Client: What surface of the target does this binder cover?

Consultant: The target is an SMI1/KNR4 family protein. The binder, a helical minibinder of 64 residues, covers one face of a helix and the neighbouring strands and loops, with a basic patch at one side and an acidic loop at another. Every structure and outcome here is computed, with nothing measured in a lab.

Client: Here is the target sequence: MTTNYVDRVVSMLGPSGNSHADPAAWQTLENELGVELPGEYKTLVDLYGPLLLNQHLFIKHPATERRNLGAWIQSTVTAFRRSRLQGPEGEIRFGGPDGLVPLSSTDRGEYVFGVHDRNGEGWTLMACDGDEPDFFEYHMGYAEWLYRYLIGESMFGPETEVFYPGPVVMESMPVSETDEMRVLHGPDRGM

And the starting binder: SSVFEQLDEIARENADDPNKVVFYAVKLALGIGDYYDSPELLERLLDEVFDNPLVRAFHEEVLQ

Each mutant is made from the baseline, the best design so far, and compared with it. Does K27Y/D37W make the association less stable?

Consultant: Binder Lys27, in helix 2, hydrogen-bonds to the backbone of target Gly109, Asp129 and Gly130 and lies against Tyr111. Binder Asp37, in a loop, forms a salt bridge with target Arg66 and a hydrogen bond to the Arg67 backbone. Yes, the predicted association is far less stable. No reliable bound arrangement emerges, so contacts cannot show which mutation is responsible.

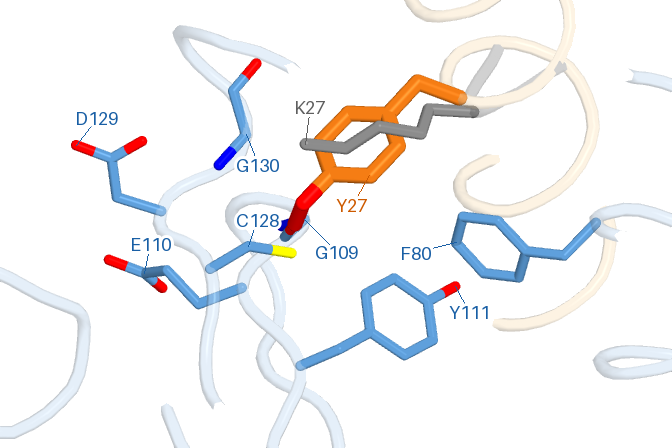
K27Y near target Gly109, Tyr111 and Gly130, with the old side chain gray, the new one orange and target residues blue. The close-ups each come from a single predicted structure, whose polar contacts are dashed; the description keeps to bonds found in a majority of the models.

Client: How is binding affected by N19Q/L42A?

Consultant: Binder Asn19, in helix 2, hydrogen-bonds to the backbone of target Gln86, and Leu42, in helix 3, rests on target Ser75. Predicted binding hardly changes, so the baseline stays. Gln19 keeps the hydrogen bond and meets target Leu85 and Pro133, while Ala42 only grazes Ser75. Small gains and losses may cancel.

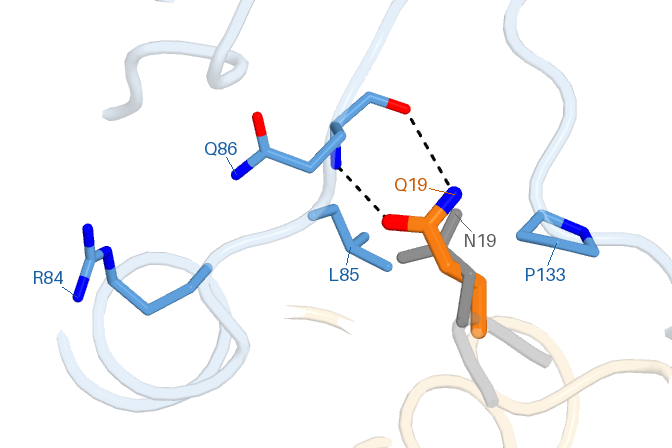
N19Q beside target Leu85, Gln86 and Pro133.

Client: Any binding benefit from D37Y?

Consultant: This replaces just the aspartate that engages target Arg66 and Arg67. None: it is a large predicted liability. Tyr37 lies against both arginines, but the salt bridge and hydrogen bond are gone, as is a bond from the binder's Asp34 backbone to Arg67. Packing apparently cannot replace that polar network.

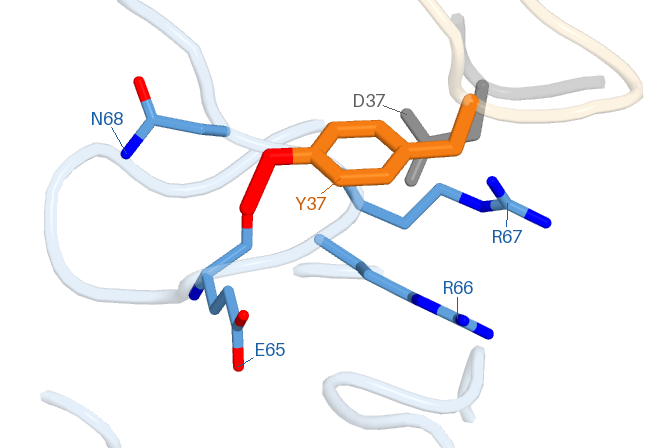
D37Y beside target Arg66 and Arg67.

Client: Evaluate D37S: better binder, worse binder, or equivalent?

Consultant: The same arginine-binding aspartate becomes small and neutral. The prediction is a worse binder. Ser37 scarcely reaches target Arg67, and binder Asp34 again loses its backbone bond. Since a small residue also suffers, bulk is unlikely to be the whole problem.

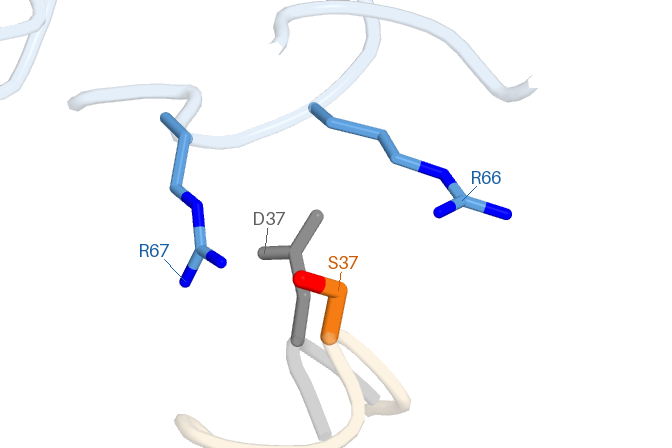
D37S with target Arg66 and Arg67.

Client: Does V26R strengthen the binder's hold?

Consultant: Binder Val26, in helix 2, sits against Ala79 and Ser83 of the target helix. No, predicted binding gets far weaker, and the binder cannot be placed with confidence. A long, charged side chain probably fits poorly where the two helices meet.

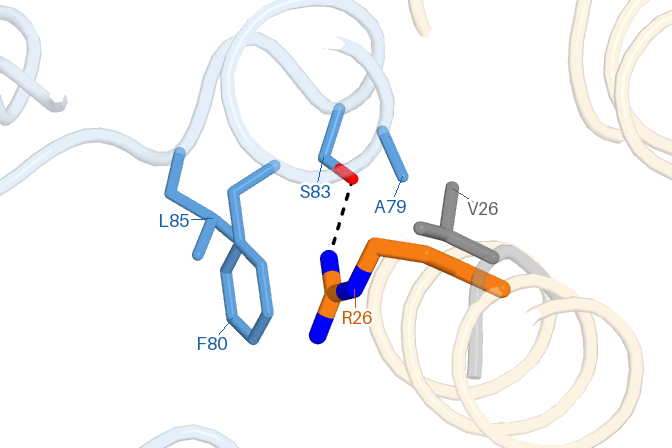
V26R facing target Ala79, Phe80 and Ser83.

Client: Does L46F/V62P destabilize the association?

Consultant: Binder Leu46, in helix 3, touches target Ala79, and Val62, in helix 4, touches target Gln86. Yes, the modelled association is much less stable. Phe46 still meets Ala79, but Pro62 has no lasting contact, and binder Asn19 and Phe23 lose their respective links to target Gln86 and Phe80. Proline may disturb the helix, though the larger ring could also contribute.

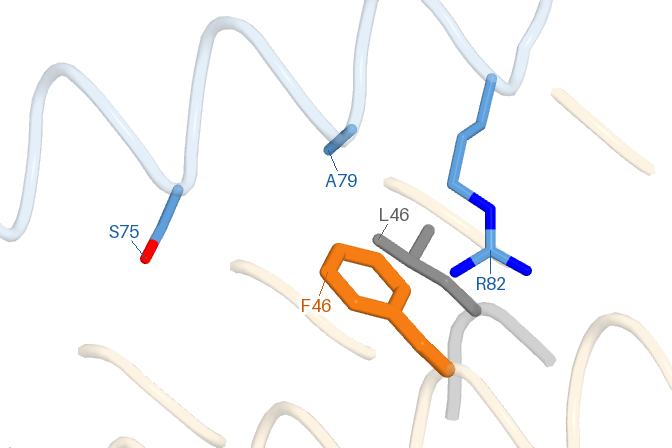
L46F near target Ser75, Ala79 and Arg82.

Client: How does N19S/D37W affect binding?

Consultant: Binder Asn19 bonds to the target's Gln86 backbone, and Asp37 holds target Arg66 and Arg67. The predicted effect is negative. Ser19 just brushes target Leu85 and Pro133, while Trp37 lies on the arginines without the polar bonds. Binder Asp34 loses its backbone bond too, echoing the single mutants at 37, although N19S may share the blame.

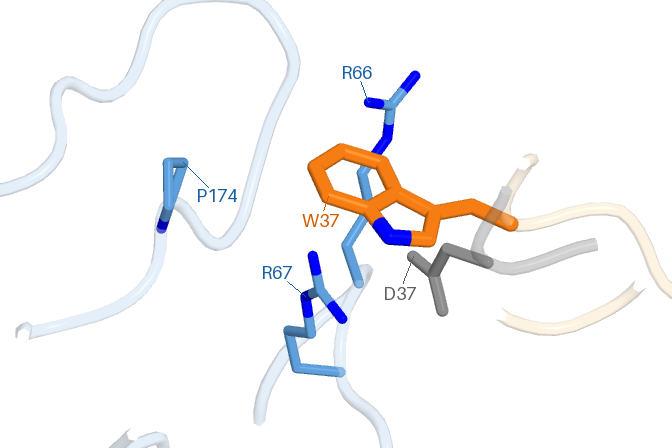
D37W near target Arg66, Arg67 and Pro174.

Client: Is there any benefit from D34T/L46Y?

Consultant: Binder Asp34, in helix 2, pairs with target Lys60 besides bonding to Arg67, and Leu46 covers target Ala79. None: the pair is expected to be a severe liability. There is no trustworthy complex to inspect. Losing a salt bridge and crowding Ala79 are both plausible causes.

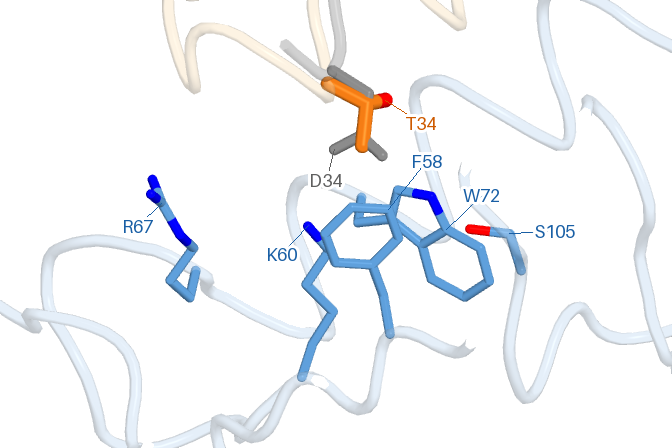
D34T among target Lys60, Arg67 and Trp72.

Client: Is K20A better, worse, or equivalent?

Consultant: Binder Lys20, in helix 2, makes a salt bridge with target Glu132 and touches Pro133. Predicted binding is equivalent, and the mutation is not kept. Ala20 has only a glancing contact with Pro133, while binder Val26 gains target Phe80. That salt bridge seems dispensable, perhaps because water competes for both charges.

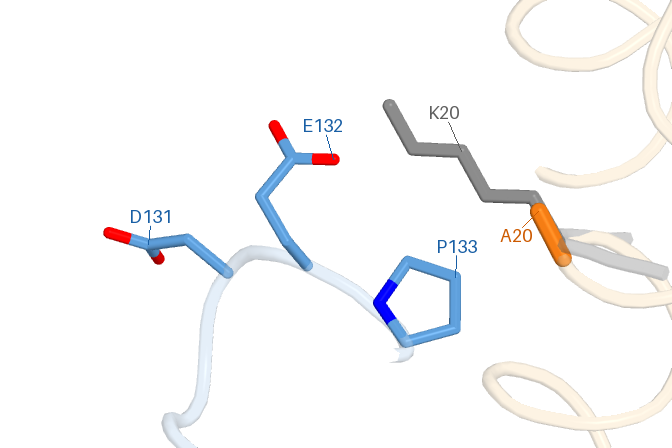
K20A beside target Asp131, Glu132 and Pro133.

Client: Does F23L/L30W tighten the grip on the target?

Consultant: Both sit in binder helix 2. Phe23 nestles among target Phe80, Leu85, Cys128, Glu132 and Pro133, and Leu30 against Thr76, Ala79 and Phe80. No, computed binding is far weaker, with no dependable placement of the binder. Leucine may underfill one site and tryptophan overfill the other, but the effects cannot be separated.

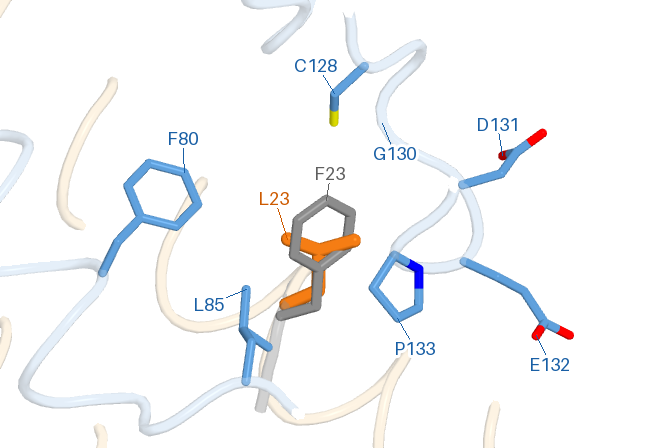
F23L among target Phe80, Leu85, Cys128 and Pro133.

Client: Is the association less stable with D37H?

Consultant: Again the outgoing aspartate is the partner of target Arg66 and Arg67. Yes, predicted stability falls. His37 touches both, but the polar bonds disappear, including the one from binder Asp34's backbone. Histidine is mostly neutral, and every replacement here suggests that aspartate's charge and hydrogen-bonding geometry suit this basic loop.

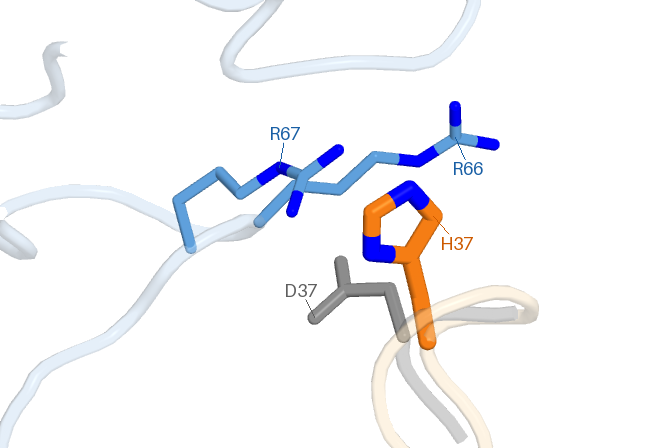
D37H next to target Arg66 and Arg67.

Client: What does K27V do to binding?

Consultant: Binder Lys27 reaches the target backbone at Gly109, Asp129 and Gly130, alongside Tyr111. The predicted effect is positive, and this mutant becomes the baseline. Val27 fits against target Phe80 and Gly109, while binder Phe23 gains Gly130 and Val26 gains Phe80. Stripping water from lysine's charge probably costs more than its hydrogen bonds repay, whereas valine extends a nonpolar patch.

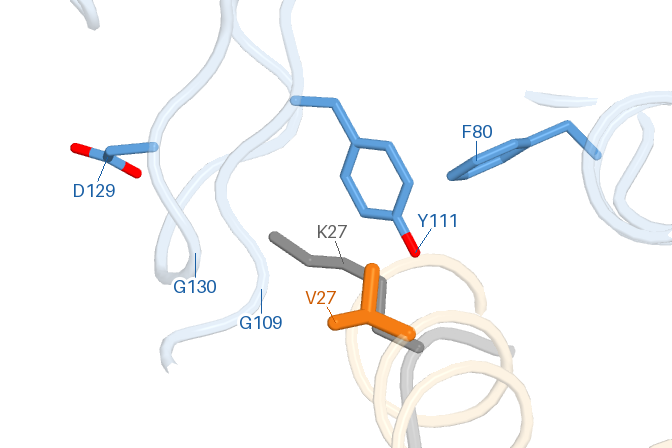
K27V near target Phe80, Gly109 and Tyr111.

Client: With Val27 in place, any benefit from F4P/V62I?

Consultant: Binder Phe4, in helix 1, has no consistent contact with the target, and Val62 touches target Gln86. Yes, there is a predicted benefit, and both mutations join the baseline. Pro4 also stays off the interface, Ile62 keeps Gln86, and binder Leu42 regains a contact with target Ser75 lost with K27V. These contacts explain little. Isoleucine might pack better, or proline might suit the start of a helix, but neither is tested alone.

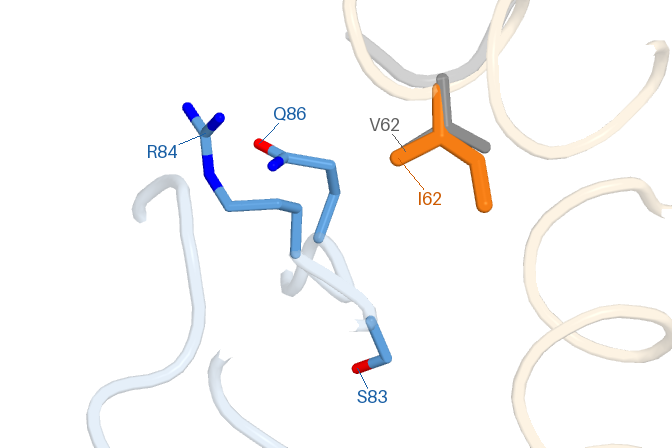
V62I beside target Ser83, Arg84 and Gln86.

Client: Evaluate L30F against that baseline: better, worse, or equivalent?

Consultant: Binder Leu30 rests on target Thr76, Ala79 and Phe80. The prediction is a far worse binder. Phe30 meets Ser75, Thr76 and Ala79 but misses Phe80, while binder Val26 loses Ala79 and Lys20 loses Glu132. The rigid ring probably shifts helix 2, so shape seems to matter as well as hydrophobicity.

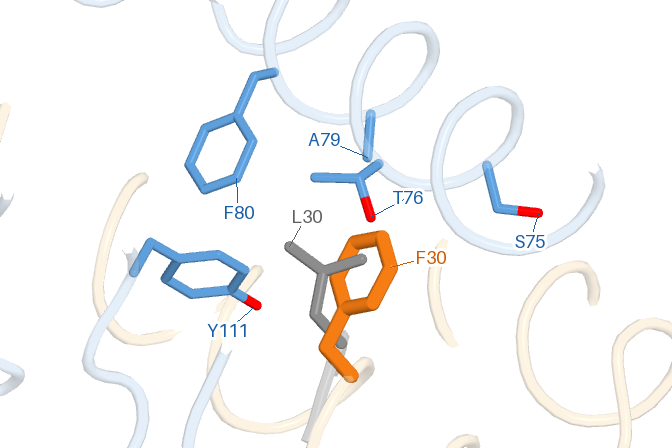
L30F facing target Ser75, Thr76, Ala79 and Phe80.

Client: Does V26I strengthen binding?

Consultant: In the baseline, binder Val26 contacts target Ala79 and Phe80. No, predicted binding stays roughly where it is, so valine remains. Ile26 trades Ala79 for Ser83, and binder Val27 loses Phe80. The extra carbon appears to rearrange the packing without improving it.

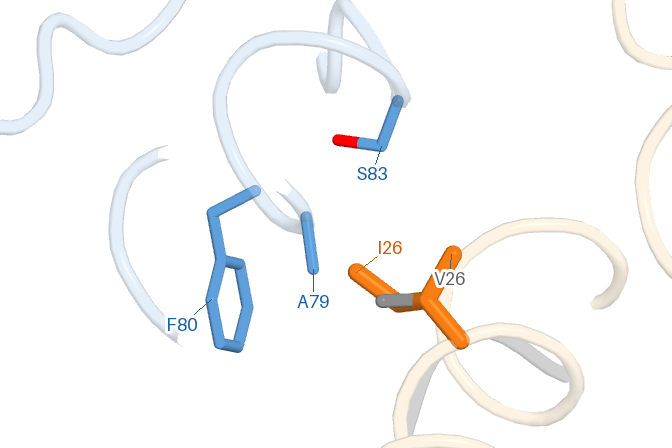
V26I with target Ala79, Phe80 and Ser83.

Client: Which design is best overall?

Consultant: The one carrying F4P/K27V/V62I, predicted to bind far better than the start, with a confidently modelled interface: SSVPEQLDEIARENADDPNKVVFYAVVLALGIGDYYDSPELLERLLDEVFDNPLVRAFHEEILQ

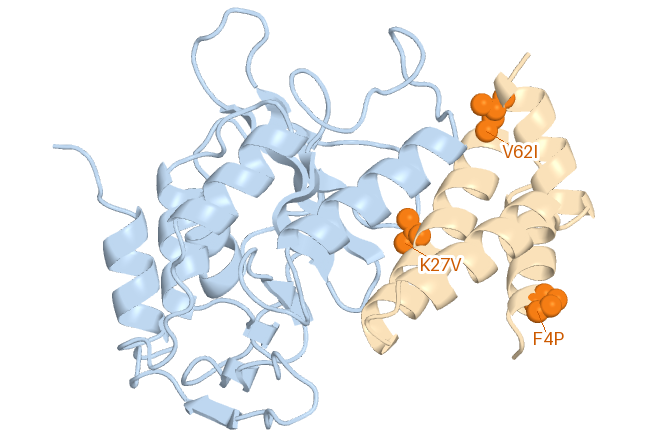
The whole final complex, with the target pale blue, the binder pale orange and the side chains changed by F4P/K27V/V62I as orange spheres.

Client: What does this target want from a binder?

Consultant: The predictions favor a nonpolar face on binder helix 2 around target Phe80: aromatic Phe23, valine or isoleucine at 26, compact Val27, and Leu30. They also favor binder Asp37 at the basic loop. In the final design it keeps its bond to the target's Arg67 backbone without the Arg66 salt bridge, so hydrogen bonding may matter as much as charge. Binder Asp34 and Asp47 pair with target Lys60 and Arg82, Leu46 covers Ala79, and Ile62 meets Gln86, though none is tested singly. Binder position 20 tolerates alanine.

The predictions argue against arginine at 26, lysine at 27, phenylalanine at 30 and replacing Asp37. Aromatics at 27 or 46 and proline at 62 are suspect too, although they appear only in double mutants.